# Fitting a nanobody to a CaMKII association domain

How does a binder grip a surface where greasy side chains lie among charged ones? Covering the hydrophobic groups releases water, but every polar group buried along with them needs a new partner. That is the problem posed by a helix and neighbouring strands in the calcium/calmodulin-dependent protein kinase II association-domain protein of Guillardia theta.

Target sequence: MSFGRAEEGVVKALQDILESAGNKDWEKYEKLCDKDITCFEPESVGNVAKGLAFHKYYFDLPSGPSSGIKNNVTLADLNVRILGEGNSAVACYNRLIQKLEDGSPVTVKSHESRVFEMKQGKWVCVHFHRS

Starting nanobody (VHH): QVQLVESGGGLVQTGDSLRLSCAASGRTLILLIMGWFRQAPGKERELVAAISLSGSTTYYADFAKGRFTISRDNAKNMLYLRMSSLKPEDTAVYYCAASQAVFLQYSPSDYPYWGQGTQVTVSS

A model of the two together, with the target as the first chain:
């Protein structure tokens, strides 16, 4: 039988979020997140950040995207769990980031979980924890 | 745990159209990026086209632009390549490939999952 449509929708939203963040595409990123989103991440220094203003600060920093060179980002151990009556979900994964640091290749790992809610036929991220 | 199987290759004439299919099975949720590569005799494997899970991001090699269309049907776990206006230069083994990468990838070494390939031969 086919795999679950709900899980597919969540993974699609997840890929779009990560892609838009990496490309600093605010217009796309903003639409994939709830306006009251909460998060923990290293940049919040142990505090819960609420709303999108915290995220937009980093999108607006003067380092524009490189047109020819990007970090490689791979998802490992991706698990998606549909909750309730199909309108909530949790996605957990390791994000592996390959980049150059002073000309030498390095890999950085991030442990991430995201909570999604189905709103108006679209999966939107309502919370995430990144460490 | 992921298996990719191509089909739809064959012998066609210059100017013909052909649609390649790739069936994915196993843990297909991890296949964020899929692509078609081709390898002609004596040449290295080269990217033809690549596509994101949603289909919102695509890439086409210069030789494919305007002639080939990549698409995927996630409900059926299928990847497609519609090829039109085929030329003898398009003769190659065509491979389906997939990756857990977030962004499109352009090198064969960036794709850990591969099919066995399907032969496309375009005669004069």
């Amino acid at each position: 039988m086919s795999f679950g449509r709900a899980e597919e929708g969540v993974v699609k939203a997840l890929q779009d979020i990560l892609e838009s963040a990496g490309n600093k595409d605010w217009e796309k990123y903003e639409k994939l997140c709830d306006k009251d989103i909460t998060c923990f991440e290293p940049e919040s220094v142990g505090n819960v950040a609420k709303g999108l203003a915290f995220h937009k600060y980093y999108f607006d920093l003067p380092s524009g995207p490189s047109s020819g060179i990007k970090n490689n980002v791979t998802l490992a151990d991706l698990n998606v769990r549909i909750l309730g009556e199909g309108n909530s979900a949790v996605a957990c994964y390791n994000r592996l980031i390959q980049k150059l640091e002073d000309g030498s290749p390095v890999t950085v790992k991030s442990h991430e979980s995201r909570v999604f809610e189905m709103k108006q036929g679209k999966w939107v991220c309502v919370h995430f924890h990144r460490s | 745990q992921v298996q990719l199987v191509e089909s739809g290759g064959g012998l066609v004439q210059t100017g013909d159209s052909l649609r390649l299919s790739c069936a994915a099975s196993g843990r297909t949720l991890i296949l964020l990026i899929m692509g078609w590569f081709r390898q002609a005799p004596g040449k290295e494997r080269e990217l033809v086209a690549a596509i994101s899970l949603s289909g919102s991001t695509t890439y086409y090699a210069d030789f494919a632009k305007g002639r080939f269309t990549i698409s995927r049907d996630n409900a059926k776990n299928m990847l497609y390549l519609r090829m039109s206006s085929l030329k003898p230069e398009d003769t190659a083994v065509y491979y389906c490939a997939a990756s857990q990468a977030v962004f499109l990838q352009y090198s064969p070494s960036d794709y850990p999952y591969w099919g066995q390939g399907t032969q496309v031969t375009v005669s004069s």

Every structure and binding effect described here is a computed prediction, not a measurement. Numbering runs sequentially along each chain and follows no antibody scheme.

At the start, the binder's CDR1 lies against the target's F3, V11 and L75, while CDR2 meets the helix around K12 and Q15. CDR3 pairs its backbone with the target's strand at V73 and L75. Each variant changes the binder and is compared with the template, the best design so far.

## 1. What does S52→R/F103→Y do in CDR2 and CDR3?

Predicted affinity increases. The binder's S52 only grazes the target's Q15, whereas arginine forms salt bridges with D16 and E19, though it also approaches the like-charged K28. Y103 keeps the ring's contact with the target's E19 and V73 but leaves G22. The binder's L29 gains the target's V80, while L53 and T57 lose hydrogen bonds.

Charge pairing is a plausible source of the gain, but this variant cannot separate the changes. Both enter the template.

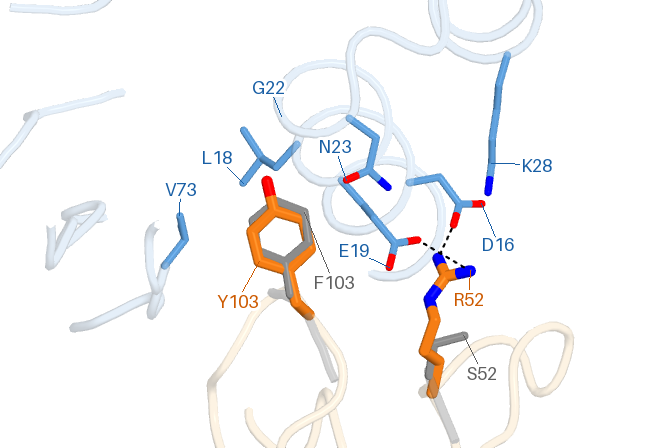
S52→R/F103→Y near the target's D16, E19, K28 and V73, with old side chains gray, new ones orange and target residues blue. In every panel, a dashed line is a polar contact in that particular model; the text goes by what most predictions agree on, which may be fewer bonds.

## 2. How does CDR2 take to a larger side chain, L53→W?

The variant is a better predicted binder. Leucine covers the target's V11 and K12; tryptophan keeps these, extends to F3 and E8, and hydrogen-bonds to the backbone of E8. Its own backbone bonds to the target's Q15, although the binder's L29 loses touch with E7.

A broad ring carrying an NH donor seems well suited to this partly greasy, partly polar helix face. W53 is carried forward.

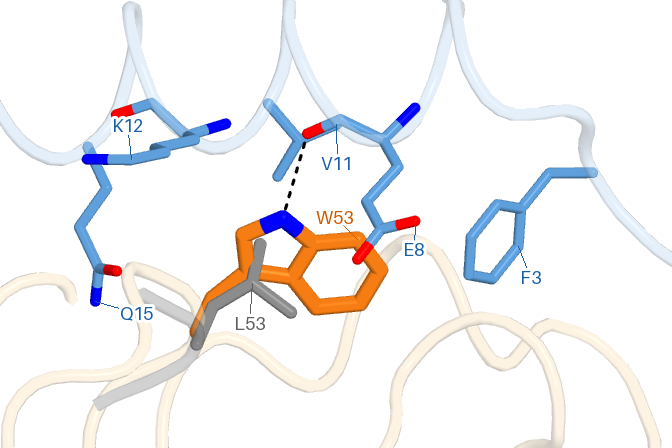
L53→W beside the target's F3, E8, V11, K12 and Q15.

## 3. Does one more carbon in CDR3, V102→I, matter?

Predicted affinity is lower. Like valine, isoleucine rests against the target's L18, V73 and L75, and its backbone bonds to Q15 and V73. However, contact with the target's E19 disappears, as does the hydrogen bond from the binder's framework N74 to the target's E8. The extra bulk may seat the binder a little differently in this template, which stays as it is.

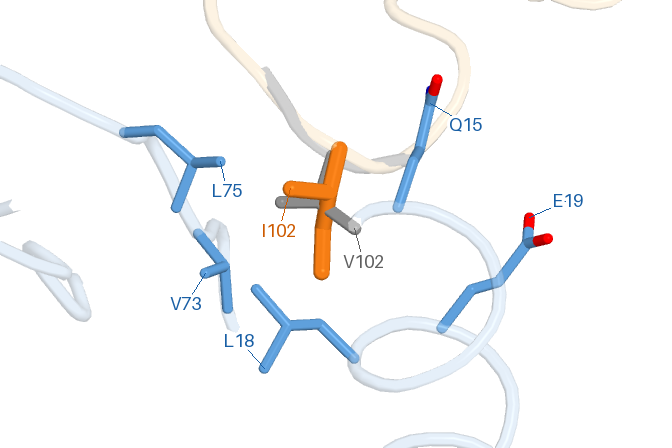
V102→I among the target's Q15, L18, E19, V73 and L75.

## 4. What follows from G26→D/L29→F/V102→D in CDR1 and CDR3?

Predicted affinity decreases sharply, and the binder cannot be placed reliably. In the template, G26 skims the target's M1, L29 lies on F3, V11 and V80, and V102 sits among hydrophobic residues next to E19. Aspartate at 102 would bury a charge near another acid, a likely cost, although either CDR1 change could contribute.

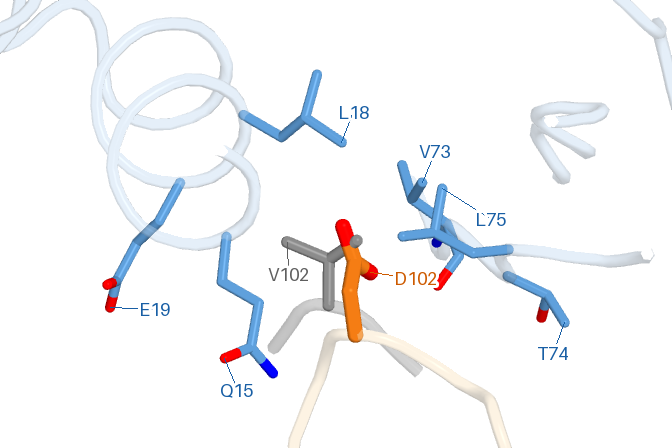
V102→D with the target's L18, E19, V73 and L75.

## 5. Does CDR3 notice the loss of a hydroxyl, Y103→F?

Predicted affinity is essentially unchanged. Either ring lies against the target's E19, K70 and V73, and phenylalanine also reaches G22. The hydroxyl appears dispensable, which suggests that R52 supplied the gain in the first variant. The template keeps Y103.

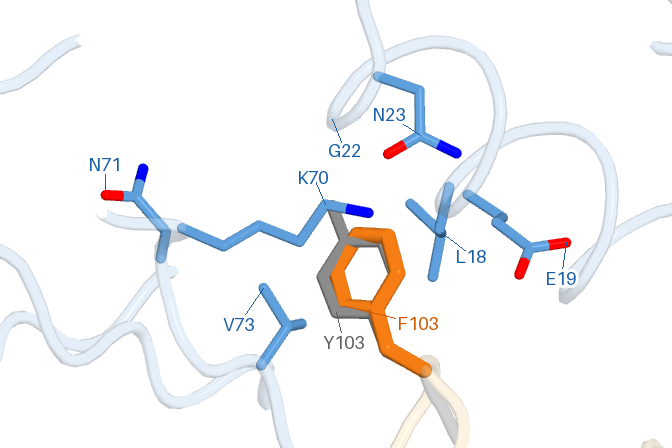
Y103→F near the target's E19, G22, K70 and V73.

## 6. What happens with a ring in CDR3, A101→F?

This change is expected to hurt a great deal. Alanine makes only glancing contact with the target's Q15, V73 and T74, whereas phenylalanine settles against N72 and T74.

Why so added contact should cost so much is not evident from the contacts themselves. The binder's Q100 and V102 both pair with the target's strand, so bulk between them may strain that arrangement.

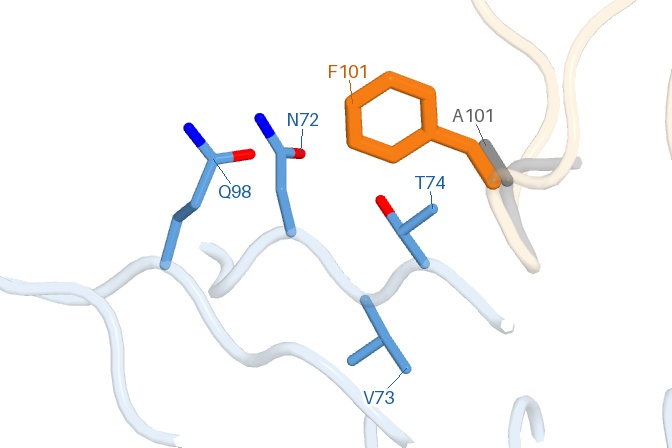
A101→F beside the target's N72, V73 and T74.

## 7. How does L32→T/W53→T/V102→I, one change per CDR, fare?

It is far inferior by the score. T32 keeps the backbone bond to the target's Q15 and leans on that residue, but gives up leucine's contact with L75. T53 has no lasting contact where tryptophan covered the helix, while I102 retains valine's partners. The binder's N74 also leaves the target's E8.

New hydrogen bonds from the binder's S54 to the target's K12 and Q15 do not compensate. Lost hydrophobic cover is the likely explanation, though no single change can be blamed.

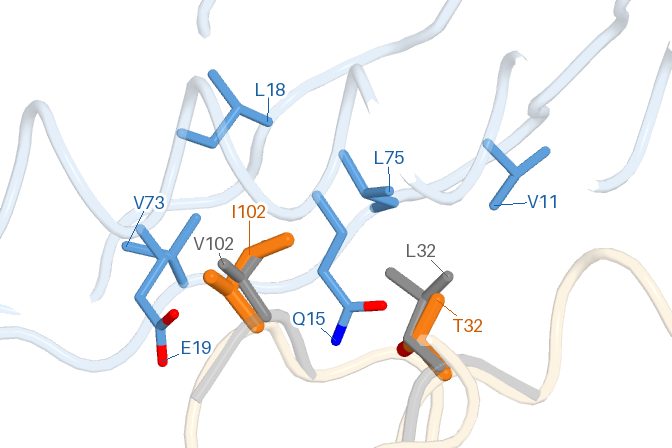
L32→T and V102→I around the target's V11, Q15, L18 and L75.

## 8. What does a charge in CDR1, L32→R, bring?

Predicted affinity is much lower, and no dependable bound arrangement emerges. The template's leucine touches the target's L75 while its backbone bonds to Q15. Arginine would bring a long, charged group into these largely hydrophobic surroundings, probably without a partner to replace its water.

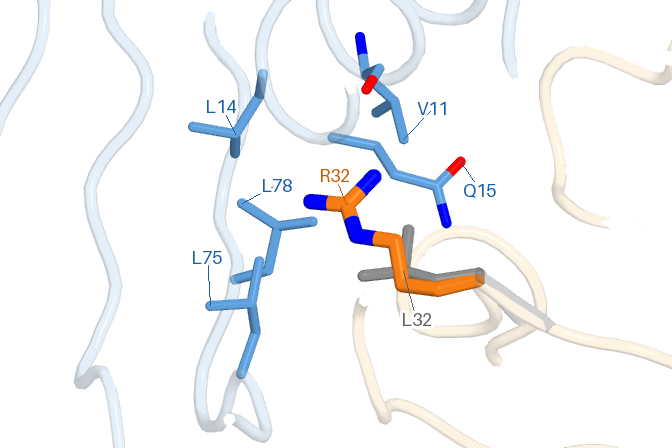
L32→R, with the variant laid onto the template's pose, near the target's V11, L14, Q15, L75 and L78.

## 9. What comes of a greasier CDR3, Q100→L/A101→W/V102→L?

The result is a far poorer predicted binder, with no trustworthy placement. In the template, this stretch bonds to the backbone of the target's V73 and L75. Leucine cannot supply the additional hydrogen bond that Q100 makes to L75, tryptophan puts bulk at 101 again, and L102 moves the side chain's branch point. Any of these could upset the pairing.

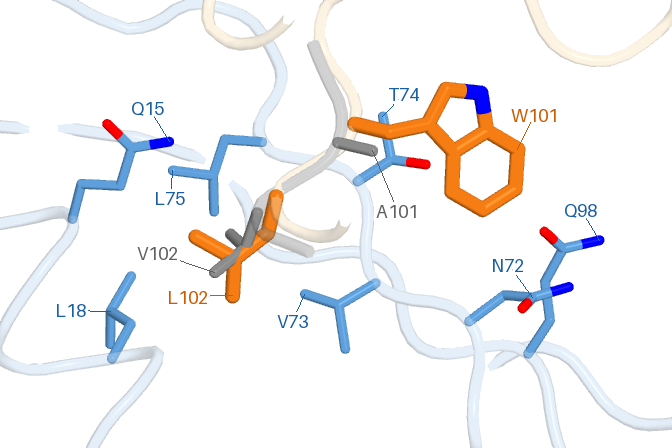
A101→W and V102→L along the target's N72, V73, T74 and L75.

## 10. And a more polar CDR3, A101→N/Q105→R?

Predicted affinity decreases. Both original residues are at the fringe of contact. N101 now hydrogen-bonds to the target's N72 and touches T74, while R105 bonds to N72 and the backbone of N71.

Meanwhile, the binder's N74 loses the target's E8, and Y103 loses K70. Exposed hydrogen bonds often earn little because water serves as well, so these may not repay the losses.

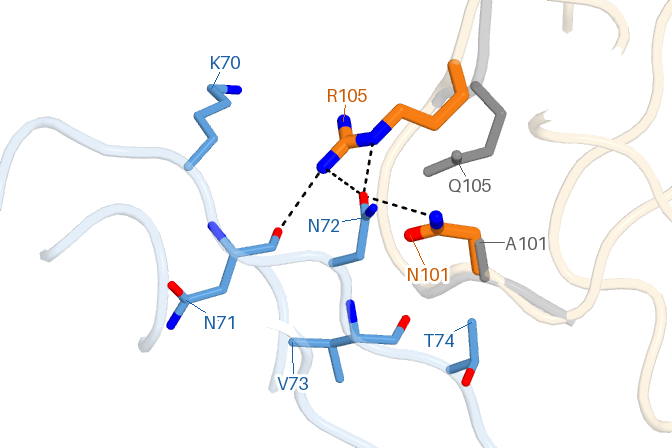
A101→N/Q105→R beside the target's N71, N72 and T74.

## 11. Where does L29→W/L32→M/R52→P in CDR1 and CDR2 lead?

Predicted affinity is far lower, and the binder's position becomes uncertain. Proline cannot reproduce the salt bridges from R52 to the target's D16 and E19, and it constrains the backbone. The other changes replace leucines that rest on the target's F3, V11, V80 and L75. Their separate costs cannot be read from this variant.

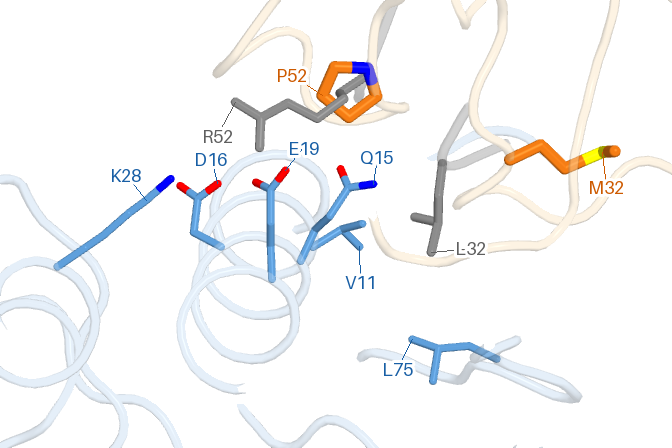
L32→M and R52→P with the target's Q15, D16, E19 and L75.

## 12. How do the CDR3 changes V102→I/Q105→R combine?

Together they are expected to hurt considerably. I102 again loses the target's E19, while R105 bonds to and lies against N72, which glutamine only brushes. As in variant 10, the binder's N74 parts from the target's E8 and Y103 from K70.

The drop exceeds that for V102→I alone, suggesting that arginine adds a cost, perhaps by drawing the loop toward the target's N72.

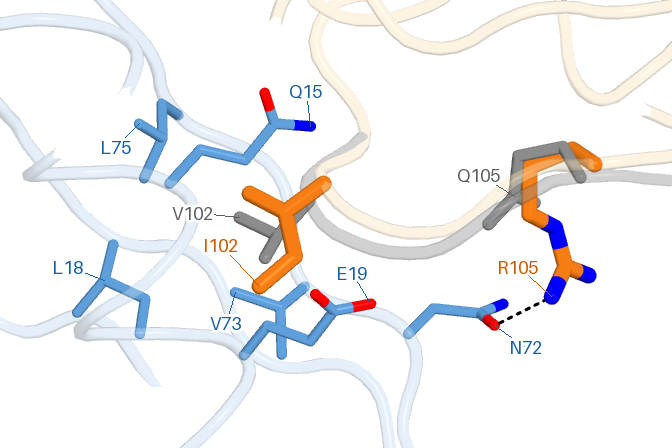
V102→I/Q105→R near the target's L18, E19, N72, V73 and L75.

## 13. What is the effect of L32→Q/W53→F/Y103→E across the CDRs?

This is a much poorer predicted binder, and its complex cannot be modelled with confidence. Glutamine puts a polar group where leucine meets the target's L75. Phenylalanine lacks the donor with which W53 can bond to the backbone of the target's E8. Glutamate replaces a ring lying on the target's E19, inviting repulsion. Each is a plausible liability, and none is isolated.

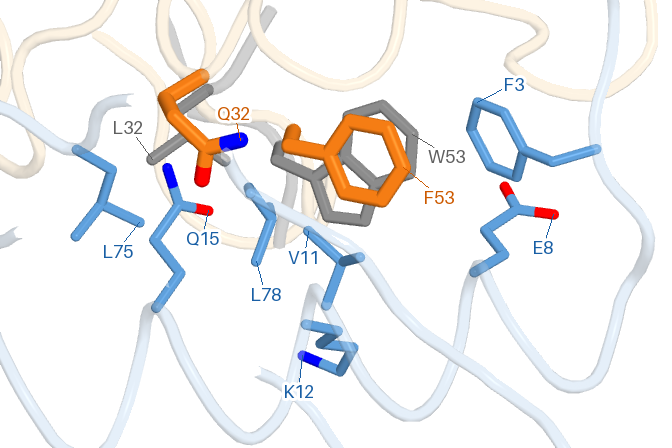
L32→Q and W53→F near the target's F3, E8, V11, Q15 and L75.

## 14. What about shorter side chains in CDR1 and CDR3, L32→A/Q100→V?

Predicted affinity decreases steeply, with no convincing bound position. Both original residues engage the target's L75, leucine through hydrophobic contact and Q100 through hydrogen bonds. Alanine would probably leave a gap, and valine has no polar side chain to offer, so the pair may loosen the hold on L75 from both loops.

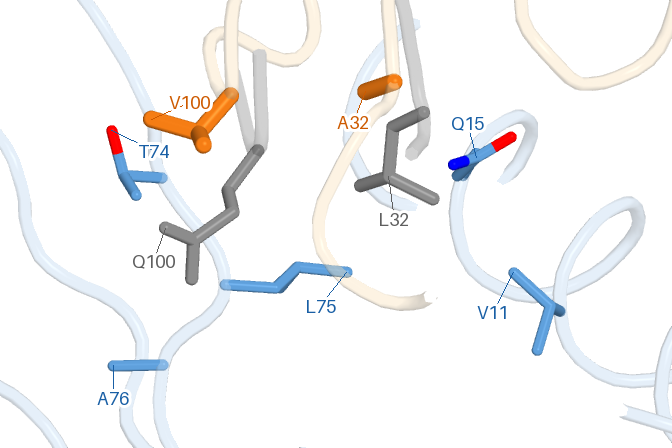
L32→A/Q100→V around the target's Q15, T74 and L75.

## 15. What does I30→G/V102→I/Y103→F do in CDR1 and CDR3?

Predicted affinity is higher. Position 30 hardly reaches the target's L78 either before or after, but the binder's nearby G26 gains a backbone hydrogen bond with the target's M1. I102 keeps all of valine's contacts, including E19, and F103 holds the target's E19 and K70 while releasing V73.

Alone, V102→I lowered predicted affinity and Y103→F was neutral. Glycine may therefore let CDR1 relax into a better fit, although the changes could depend on one another. All three join the template.

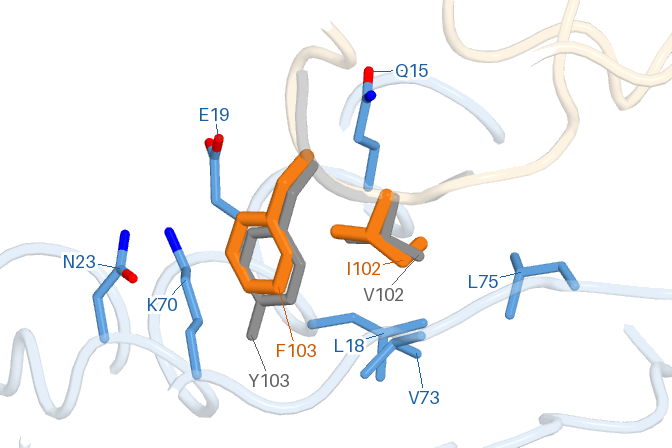
V102→I and Y103→F beside the target's L18, E19, K70, V73 and L75.

## 16. How does a hydrophobic exchange in CDR1, L32→M, turn out?

The variant is markedly inferior by the score. Methionine keeps neither the contact with the target's L75 nor the backbone bond to Q15, and the whole binder shifts. Its L31 moves onto the target's V11 and L78, L29 leaves F3 and V11, and G26 loses M1. The binder's R52 now approaches the like-charged K12 of the target.

Hydrophobicity alone seems insufficient at 32; leucine's branched shape probably matters too.

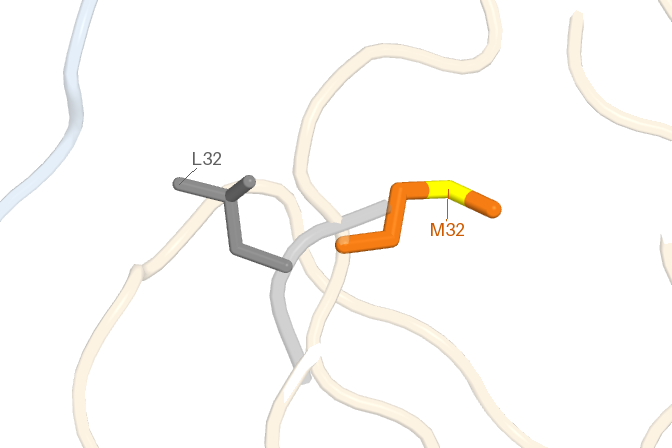
L32→M, with the old binder laid onto the new pose and no target residue near enough to draw.

## 17. What results from G26→W/S54→E/F103→H across the CDRs?

Predicted affinity is very much lower, and the binding geometry is unresolved. Tryptophan may restrict the backbone that G26 presents to the target's M1, and histidine offers a smaller, more polar ring to E19 and K70. Glutamate could in principle pair with the target's K12, which S54 touches, but any benefit is hidden in this combination.

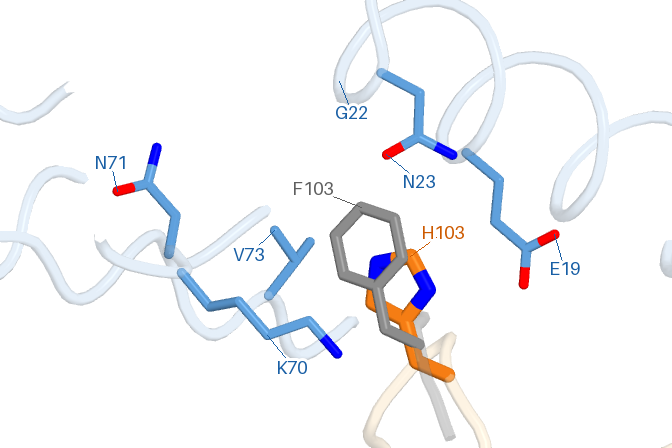
F103→H near the target's E19, G22, K70 and V73.

## What the target favors

The best design is variant 15, which differs from the start by I30→G/S52→R/L53→W/V102→I. Its predicted affinity is far higher than the starting nanobody's, and its modelled interface is moderately confident.

Final sequence: QVQLVESGGGLVQTGDSLRLSCAASGRTLGLLIMGWFRQAPGKERELVAAIRWSGSTTYYADFAKGRFTISRDNAKNMLYLRMSSLKPEDTAVYYCAASQAIFLQYSPSDYPYWGQGTQVTVSS

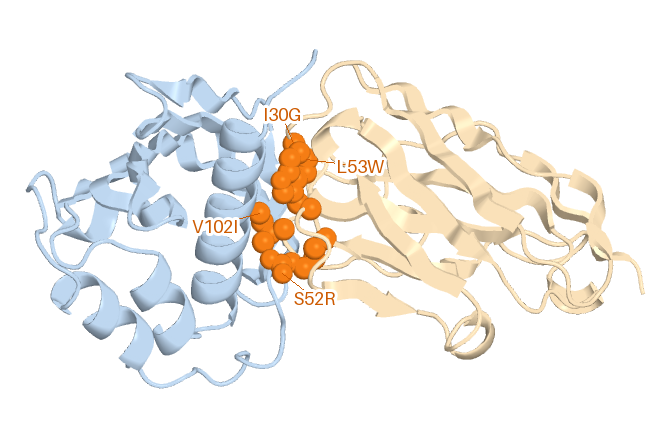
The final complex, with the target pale blue, the binder pale orange and side chains that differ from the start shown as orange spheres.

Along the target's helix, the predictions favor arginine at binder position 52, opposite D16 and E19, and tryptophan at 53, spread over F3, E8, V11 and K12. They also favor preserving the bond from the binder's N74 to the target's E8, which several poorer variants lose.

In CDR1, the preferred design has leucine at 29 against the target's hydrophobic patch and leucine at 32 against L75. Every variant replacing L32 is a far poorer predicted binder. Glycines at 26 and 30 accompany a backbone bond to the target's M1, though neither is tested alone.

In CDR3, the predictions favor backbone pairing with the target's V73 and L75, using glutamine at 100, a small residue at 101 and a β-branched hydrophobic one at 102, where the choice of valine or isoleucine depends on context. Phenylalanine or tyrosine suits 103. They argue against bulk at 101, charge at 32 and probably 102, and reaching for the target's N72 at the expense of established contacts.